# Mutating a minibinder against an alphaproteobacterial glutathione peroxidase

The starting design was a 92-residue minibinder that laid a β-sheet across a largely loop-built surface of its target, a glutathione peroxidase from Alphaproteobacteria.

Target sequence: MAELSRRALLGAAPLLLAAPALARATEAGGHAFRFDSIEGGVIDLGEWRGKPVLVVNTASFCGFAPQFSGLQALHEQYGPRGLLVLGVPSNDFNQEQSDSNSIKDFCEATFGVAFPLAMPAHVKGPRAHPFFAWAATQGSEPRWNFFKYLVGRDGRLAHWFPSRVAPDSAEFRRALEAALA

Starting design: MLLEAIRRALRALGDEFANVRVDEDSIQVNRIEEDELLSVGVRARNRRGELLFIDIEFDVDDDDEDEDDLEFDFIQVASANGRELATLRRDQ

Predicted structure:
Amino acid sequence: MAELSRRALLGAAPLLLAAPALARATEAGGHAFRFDSIEGGVIDLGEWRGKPVLVVNTASFCGFAPQFSGLQALHEQYGPRGLLVLGVPSNDFNQEQSDSNSIKDFCEATFGVAFPLAMPAHVKGPRAHPFFAWAATQGSEPRWNFFKYLVGRDGRLAHWFPSRVAPDSAEFRRALEAALA
Amino acid sequence: MLLEAIRRALRALGDEFANVRVDEDSIQVNRIEEDELLSVGVRARNRRGELLFIDIEFDVDDDDEDEDDLEFDFIQVASANGRELATLRRDQ
């Protein structure tokens, strides 16, 4: 017994492969991020590990703001199937309110939003929230309001979509159904 | 240049939007060189004084790096109360 253990340890000493820091960050995936909630507390994407997550940077004073209604419909239809819909308000494109309570009230009153909203955050540049910094390395940083980032069950960025791809479009729905399968 | 391109996009939506009062100080621009796109946001008021939020994507040719020949690819108009009023994609 001791000789087998000694020979196994000595003769098969594991080659410890140092994973580079970039490789470890890639394996953490899109579920490795947390957001402060506009309601208070934390939205931890790790609670959706193994499930798809849709992250959207939003703004109140935007021609794309009617997309809030489509996002709410996704929350209602696909939430029971494990989808998280997360809105992240941002003024990075100068189309948002300054007060987080006003943003929350607008979304709820105007569009009936019941999916989670983060506290307002930066979504581009060196001050970007870590999720969006990660998304930039995997696809694209947001280049306007209502960019949509679909994290698949495996934590990869399965798709990203620019502003004009609406949540109710056939293209978007196909990607979402594939991520839920 | 940019204001005239915005007005051309609005005229393409039809008479309801052709004569809105554009708030030039509200114009926001982001140039996306990888996608050959220029994203533009602007506010306007119609004749009834209603506040409109207008978002336009202009196609930017690699050979034309200034904004003189902007052709819109997409325009969307919402009312300030969140209702979508118009959407138009440029026909191919």
């Amino acid at each position: 017994m001791a000789e087998l253990s000694r020979r196994a340890l000595l003769g098969a000493a594991p080659l410890l492969l140092a994973a580079p820091a970039l490789a470890r960050a890639t394996e953490a995936g899109g579920h490795a991020f947390r957001f402060d909630s506009i309601e208070g507390g934390v939205i931890d994407l790790g609670e959706w590990r193994g499930k798809p997550v849709l992250v959207v940077n939003t703004a109140s004073f935007c021609g794309f703001a009617p997309q809030f209604s489509g996002l709410q419909a996704l929350h209602e239809q696909y939430g029971p199937r494990g989808l998280l819909v997360l809105g992240v308000p941002s003024n990075d494109f100068n189309q948002e309110q300054s007060d987080s309570n006003s943003i929350k009230d607008f979304c709820e009153a105007t569009f009936g939003v019941a999916f989670p909203l983060a506290m307002p955050a930066h979504v581009k540049g060196p001050r970007a929230h870590p999720f969006f910094a990660w998304a930039a390395t995997q696809g694209s940083e947001p280049r306007w309001n209502f960019f949509k980032y679909l994290v698949g069950r495996d934590g990869r960025l399965a798709h990203w979509f620019p502003s004009r791809v609406a949540p109710d479009s056939a293209e978007f729905r196909r990607a979402l159904e594939a991520a839920l399968a | 240049m940019l204001l005239e391109a915005i007005r051309r996009a609005l005229r393409a939506l039809g008479d309801e939007f052709a004569n809105v009062r554009v708030d030039e100080d509200s114009i926001q621009v982001n140039r996306i060189e990888e996608d050959e796109l220029l994203s533009v946001g602007v506010r306007a008021r119609n004749r009834r004084g209603e506040l409109l939020f207008i978002d336009i994507e202009f196609d930017v040719d690699d050979d034309d790096e200034d904004e003189d020949d902007l052709e819109f690819d997409f325009i969307q108009v919402a009312s300030a109360n969140g209702r979508e009023l118009a959407t138009l994609r440029r026909d191919q």

The binder's first two strands and the loop between them faced the target's Asn94, Arg143 and Trp144. Its third and fourth strands covered the target segment from Phe61 to Pro66, while the binder's Glu57 and Asp73 formed salt bridges with the target's Arg164.

Every structure and binding outcome here was computed, and none was measured. Each step mutated the best design so far, called the parent, and was compared with it.

## Step 1: R89V

R89V left predicted binding about the same, and the parent was kept. The binder's Arg89, on strand 5, had sat close to the target's Arg164, a like charge. Valine removed that charge and only grazed Arg164. The apparent repulsion probably cost little, perhaps because the binder's acidic residues nearby offset it.

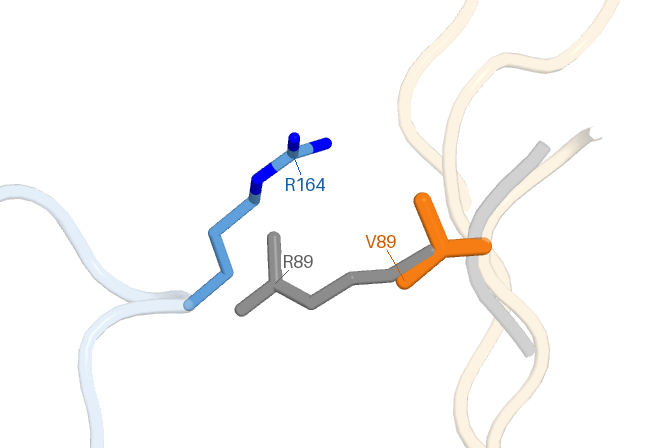
R89V beside the target's Arg164, with the old side chain in gray, the new one in orange and target residues in blue. Dashes in these pictures mark polar contacts in a single prediction; some don't hold up in repeat predictions, and the text doesn't count them.

## Step 2: V29P, F53H and G82Q

Predicted binding was far weaker with V29P, F53H and G82Q, so the parent stayed. On strand 3, the binder's Phe53 had rested against the target's Phe61 and Cys62. Histidine kept Phe61 and hydrogen-bonded to its backbone, but let go of Cys62. Gln82, replacing a loop glycine, bonded to the target's Ser60 backbone and lay against Ala65, Phe106 and Phe111.

Pro29 lost valine's faint contact with the target's Trp144, and the binder's Asp55 stopped packing against Gly63. Proline lacks a backbone NH and may have disturbed strand 1, though the mutations could not be separated.

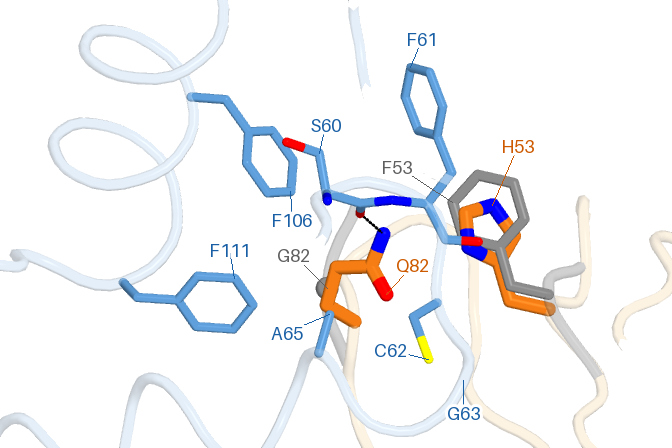
G82Q and F53H, with target residues including Ser60, Phe61, Cys62, Phe106 and Phe111.

## Step 3: D55R, A78S and E84L

Combining D55R, A78S and E84L made predicted binding much weaker, and the variant was dropped. It could not be placed reliably on the target. In the parent, Asp55 on strand 3 had hydrogen-bonded to the target's Trp144 and Gly63 backbone. The binder's Ala78 had nestled against Gly63 and Pro66, and its Glu84 against Pro66. A long, positive arginine may not have fitted the enclosed site at 55, but it was not tested alone.

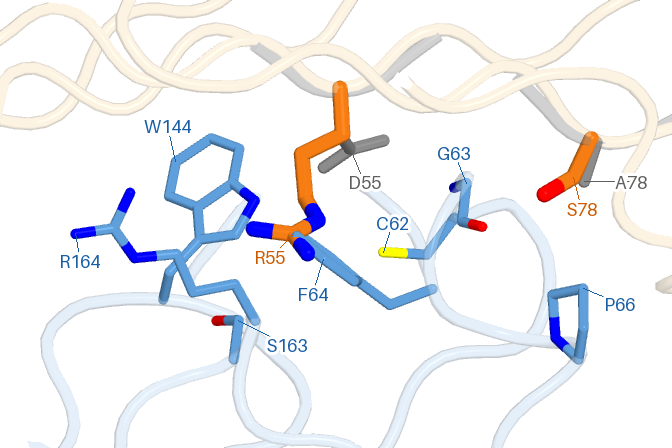
D55R and A78S laid onto the parent's pose, near the target's Gly63, Phe64, Pro66 and Trp144.

## Step 4: F53K

F53K alone weakened predicted binding sharply and was not kept. The binder's lysine still lay against the target's Phe61 and Cys62, and it added a hydrogen bond to the Ser60 backbone. A flexible, charged chain was evidently a poor substitute for a broad nonpolar ring on this greasy patch. The same preference could have contributed to the result with the more polar histidine in step 2.

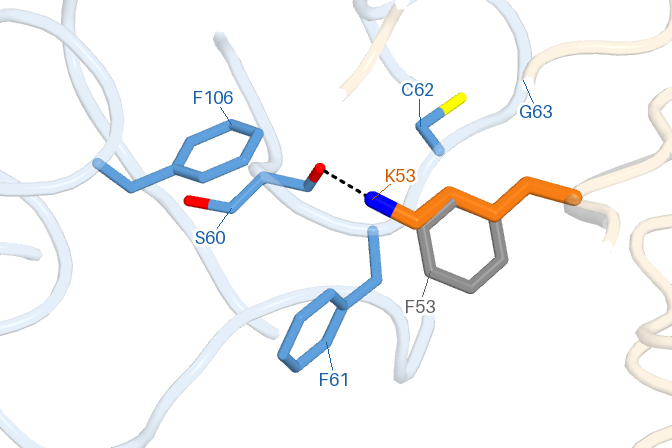
F53K with the target's Ser60, Phe61, Cys62, Gly63 and Phe106.

## Step 5: E84F

With E84F, predicted binding was essentially unchanged, and the parent remained. Phenylalanine in this binder loop leaned on the target's Pro66, as glutamate had, while the binder's Gln76 lost its packing against Gly63. Aromatic rings often stack well on proline, but this one brought no evident benefit.

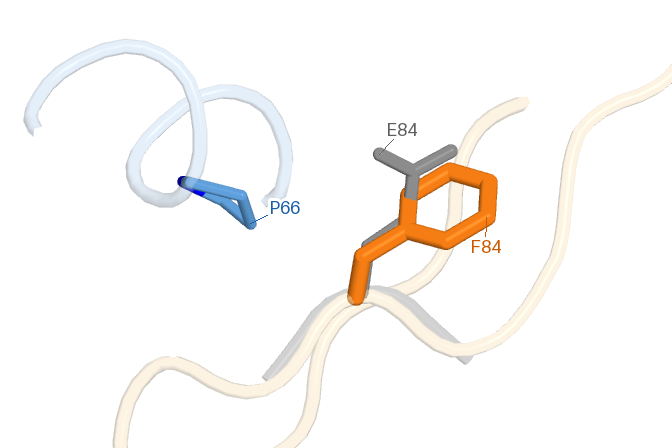
E84F next to the target's Pro66.

## Step 6: N81D

N81D made no appreciable difference to predicted binding and was set aside. Asparagine and aspartate at this binder loop position both only brushed the target's Thr110. The new negative charge apparently had no partner to attract or repel.

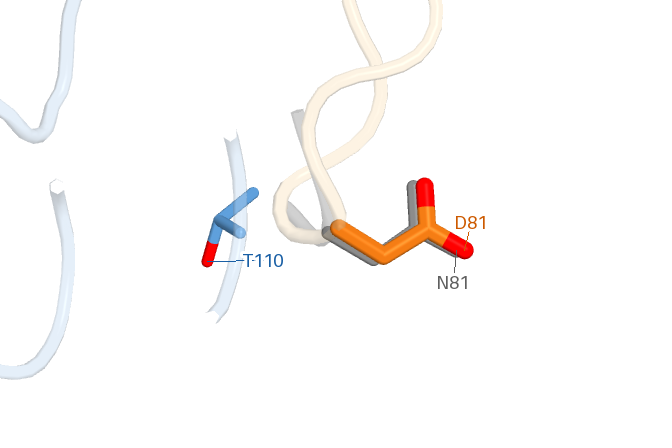
N81D near the target's Thr110.

## Step 7: Q28S

Q28S strengthened predicted binding, and this variant became the parent. On strand 1, the binder's Gln28 had lain against the target's Asn94 and hydrogen-bonded to it. Serine gave up those contacts and bonded to the backbone of the target's Phe93 instead. A short side chain has less freedom to lose on binding, and it may have let the strand settle more comfortably against this loop.

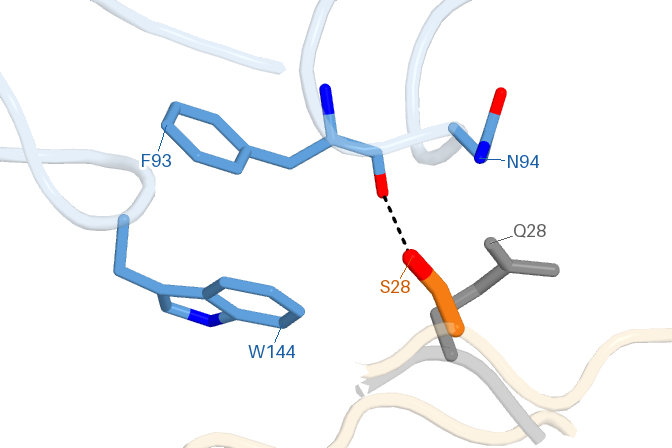
Q28S with the target's Phe93, Asn94 and Trp144.

## Step 8: S39G, D55E and A78F

Predicted binding fell steeply with S39G, D55E and A78F, and the Q28S parent was retained. No dependable bound arrangement emerged. The binder's Ser39 had touched the target's Trp144, and its Asp55 had bonded to Gly63, Gln95 and Trp144. Glutamate preserved the charge but lengthened the reach, while phenylalanine put a large ring where Ala78 had met Gly63 and Pro66. Crowding was a plausible cause, as was a strand loosened by glycine.

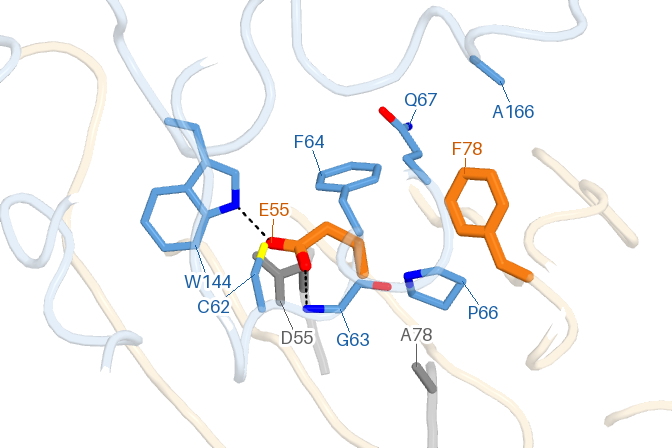
D55E and A78F among target residues including Gly63, Phe64, Pro66 and Trp144.

## Step 9: S28W, G41T and F53V

The set S28W, G41T and F53V gave far weaker predicted binding and was discarded. The variant's position on the target was uncertain. Tryptophan removed the hydroxyl with which the binder's Ser28 had bonded to Phe93. Threonine added bulk on strand 2, where Gly41 had skimmed the target's Gln95 and Trp144. Valine, though nonpolar, offered less surface for Phe61 and Cys62 than Phe53 had. Any of these could have mattered.

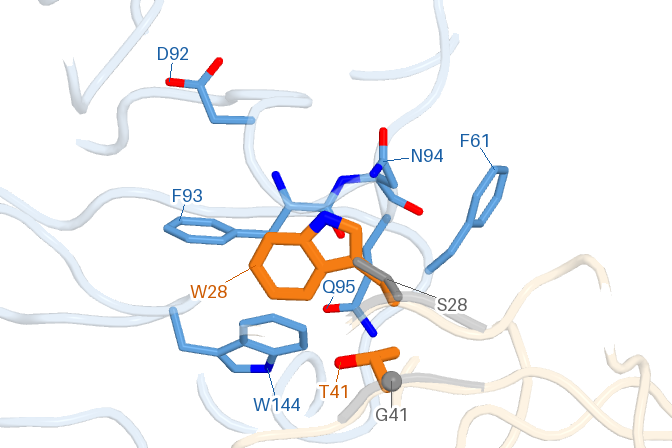
S28W and G41T laid onto the parent's pose, near the target's Phe93, Asn94, Gln95 and Trp144.

## Step 10: N30D, S39W and A78E

N30D, S39W and A78E together greatly weakened predicted binding, leaving the parent in place. The modelled complex was too uncertain to show new contacts. On strand 1, the binder's Asn30 had sat against the target's Phe93 and Trp144 and bonded to the Arg143 backbone. Aspartate cannot donate a hydrogen bond as asparagine can. Glu78 brought charge and length to a close contact with Gly63 and Pro66, and the share owed to Trp39 was unknown.

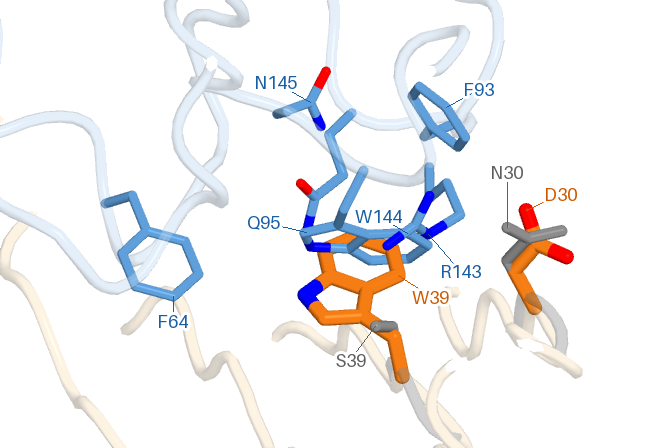
N30D and S39W laid onto the parent's pose, near the target's Phe93, Arg143 and Trp144.

## Step 11: S28Y, G41I and R83Y

Much weaker predicted binding followed S28Y, G41I and R83Y, and none was carried forward. The variant found no convincing placement. The binder's Arg83 had only skirted the target's Pro66, so suspicion fell more on Ser28 and Gly41. As in step 9, both had been enlarged together, suggesting limited room beside the target's Phe93 and Gln95 without showing which position was sensitive.

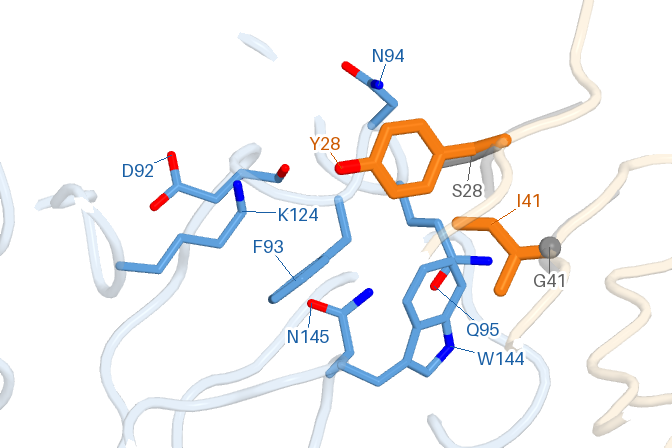
S28Y and G41I laid onto the parent's pose, near the target's Phe93, Asn94, Gln95 and Trp144.

## Step 12: S39Y, D59L and D69G

Predicted binding was stronger with S39Y, D59L and D69G, and all three passed into the new parent. On strand 2, the binder's Ser39 had contacted only the target's Trp144, whereas tyrosine lay against both Trp144 and Arg143. An aromatic ring suits the flat faces of tryptophan and arginine. The binder's Asp35 also gained packing against Arg143, while its Asp55 lost packing against Gly63.

Binder positions 59 and 69 made no lasting target contact before or after. Tyr39 was therefore the likeliest contributor, although removing two negative charges could have acted indirectly.

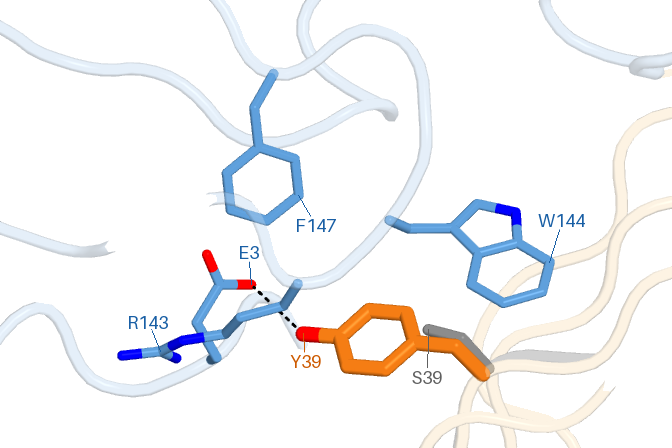
S39Y with target residues including Arg143, Trp144 and Phe147.

## Step 13: I32D, D35N and D55A

I32D, D35N and D55A left predicted binding roughly level, so the parent was kept. In the binder's loop, Asn35 lost the salt bridge to the target's Arg143, but Asp32 and the unchanged Glu34 each formed one. Ala55 gave up aspartate's hydrogen bonds and tucked against the target's Gly63 and Phe64, while the binder's Gln76 lost packing against Gly63.

The hydrogen bonds at 55 were thus dispensable in this combination. Size may have mattered more there than polarity, or gains at Arg143 may have masked a loss.

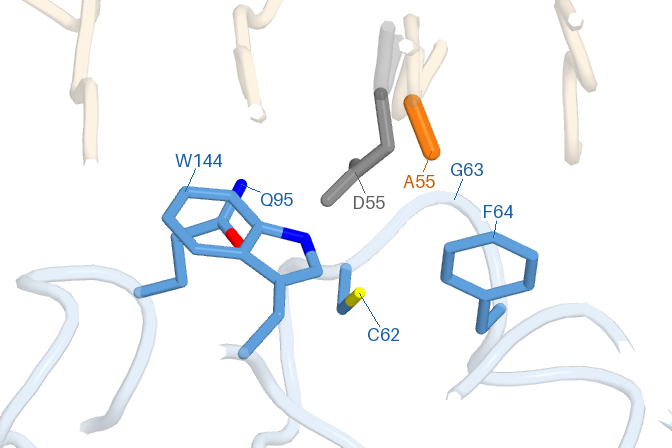
D55A with the target's Cys62, Gly63, Phe64, Gln95 and Trp144.

## Step 14: V20A, I32D and R83E

No clear change in predicted binding came from V20A, I32D and R83E, and the parent stood. The binder's Asp32 lay against the target's Arg143 as isoleucine had, this time without a salt bridge. Position 20 stayed off the interface, and position 83 remained at the fringe of the target's Pro66 despite its reversed charge.

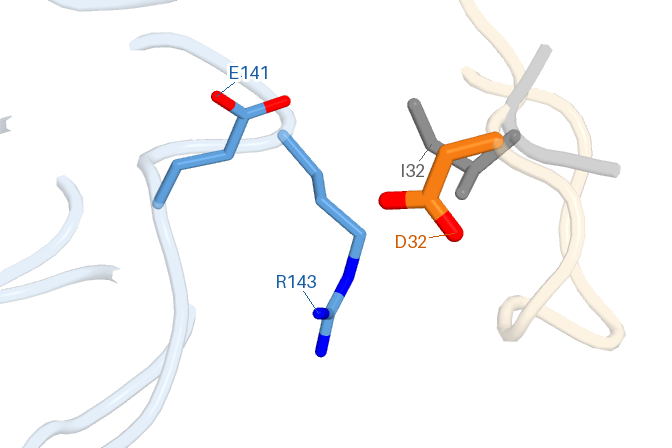
I32D beside the target's Glu141 and Arg143.

## Step 15: S28K, D55L and N81H

S28K, D55L and N81H made predicted binding far weaker and were not adopted. No trustworthy complex was obtained. Lysine replaced the short serine that had bonded to the target's Phe93, and leucine put a bulkier, nonpolar group in place of the binder's Asp55. Since alanine had been tolerated at 55, crowding seemed likelier than lost hydrogen bonds alone. Position 81 had been marginal, but no single mutation could be blamed.

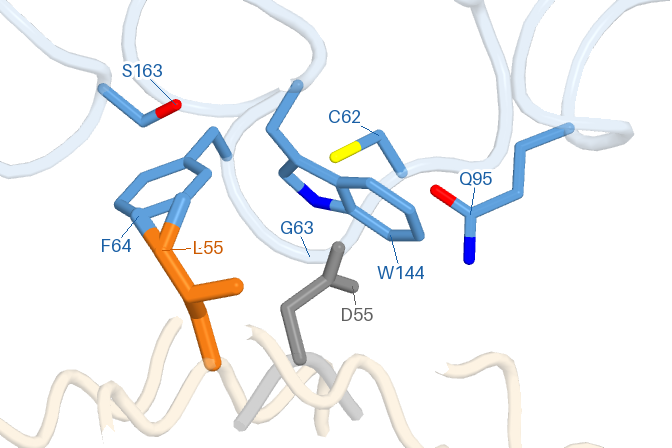
D55L among target residues including Gly63, Phe64, Gln95 and Trp144.

## Step 16: I32V

Predicted binding held steady with I32V, and the parent was unchanged. Valine in the binder's loop rested against the target's Arg143 just as isoleucine had, so the extra carbon appeared unimportant.

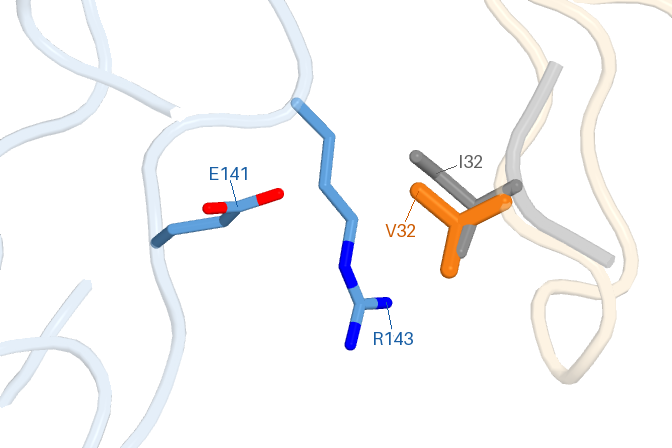
I32V beside the target's Glu141 and Arg143.

## Step 17: R11A, V29S and I32D

R11A, V29S and I32D produced about the same predicted binding, and the parent was retained. The binder's Asp32 both touched the target's Arg143 and formed a salt bridge with it, with no net gain, perhaps because water competes well for exposed charges. Position 11, in the binder's first helix, made no steady contact, and Ser29 only grazed the target's Trp144, like valine before it.

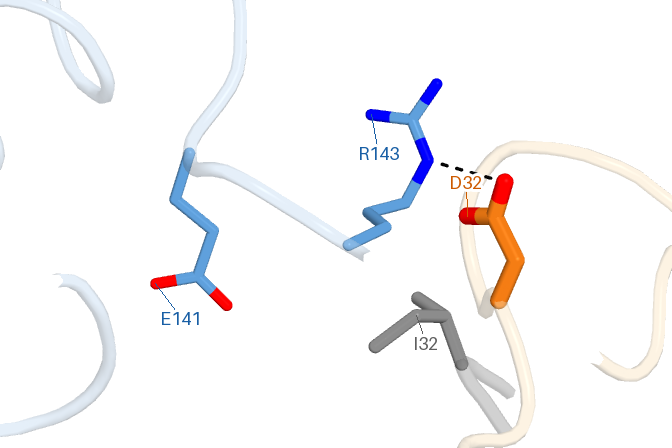
I32D with the target's Glu141 and Arg143.

## The final design

The best design overall came from step 12 and carried Q28S, S39Y, D59L and D69G. Its predicted binding was stronger than the starting design's, and its interface was modelled with confidence.

Final design: MLLEAIRRALRALGDEFANVRVDEDSISVNRIEEDELLYVGVRARNRRGELLFIDIEFLVDDDDEDEDGLEFDFIQVASANGRELATLRRDQ

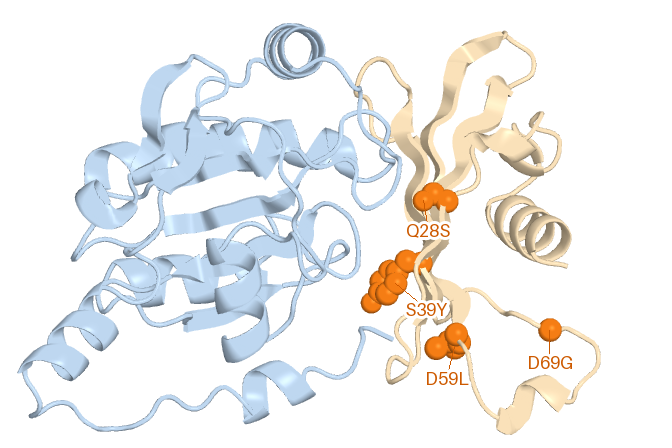
The whole final complex, with the target in pale blue, the binder in pale orange and side chains that differ from the start as orange spheres.

## What this target wants from a binder

The predictions favored phenylalanine at binder position 53, covering the target's Phe61 and Cys62, and serine at 28, bonding to the Phe93 backbone. Tyrosine at 39, against Arg143 and Trp144, was probably helpful, though never isolated. Compact residues appeared to suit the sheet's close approaches: aspartate or alanine at 55, alanine at 78 and glycine at 41.

The final model also had the binder's Asn30 bonding to the Arg143 backbone, Gln76 bonding to Gly63, and Phe74 against Phe64 and Arg164. Acidic residues met the target's arginines, with Asp35 at Arg143 and Glu57 and Asp73 at Arg164. None of these was mutated alone. Binder positions 32, 81, 84 and 89 accepted substitutions with little predicted effect.

The predictions argued most directly against lysine at 53. From combined mutations only, they also cautioned against histidine or valine there, proline at 29, and larger side chains at 28, 41, 55 and 78. New hydrogen bonds and salt bridges did not by themselves ensure stronger predicted binding.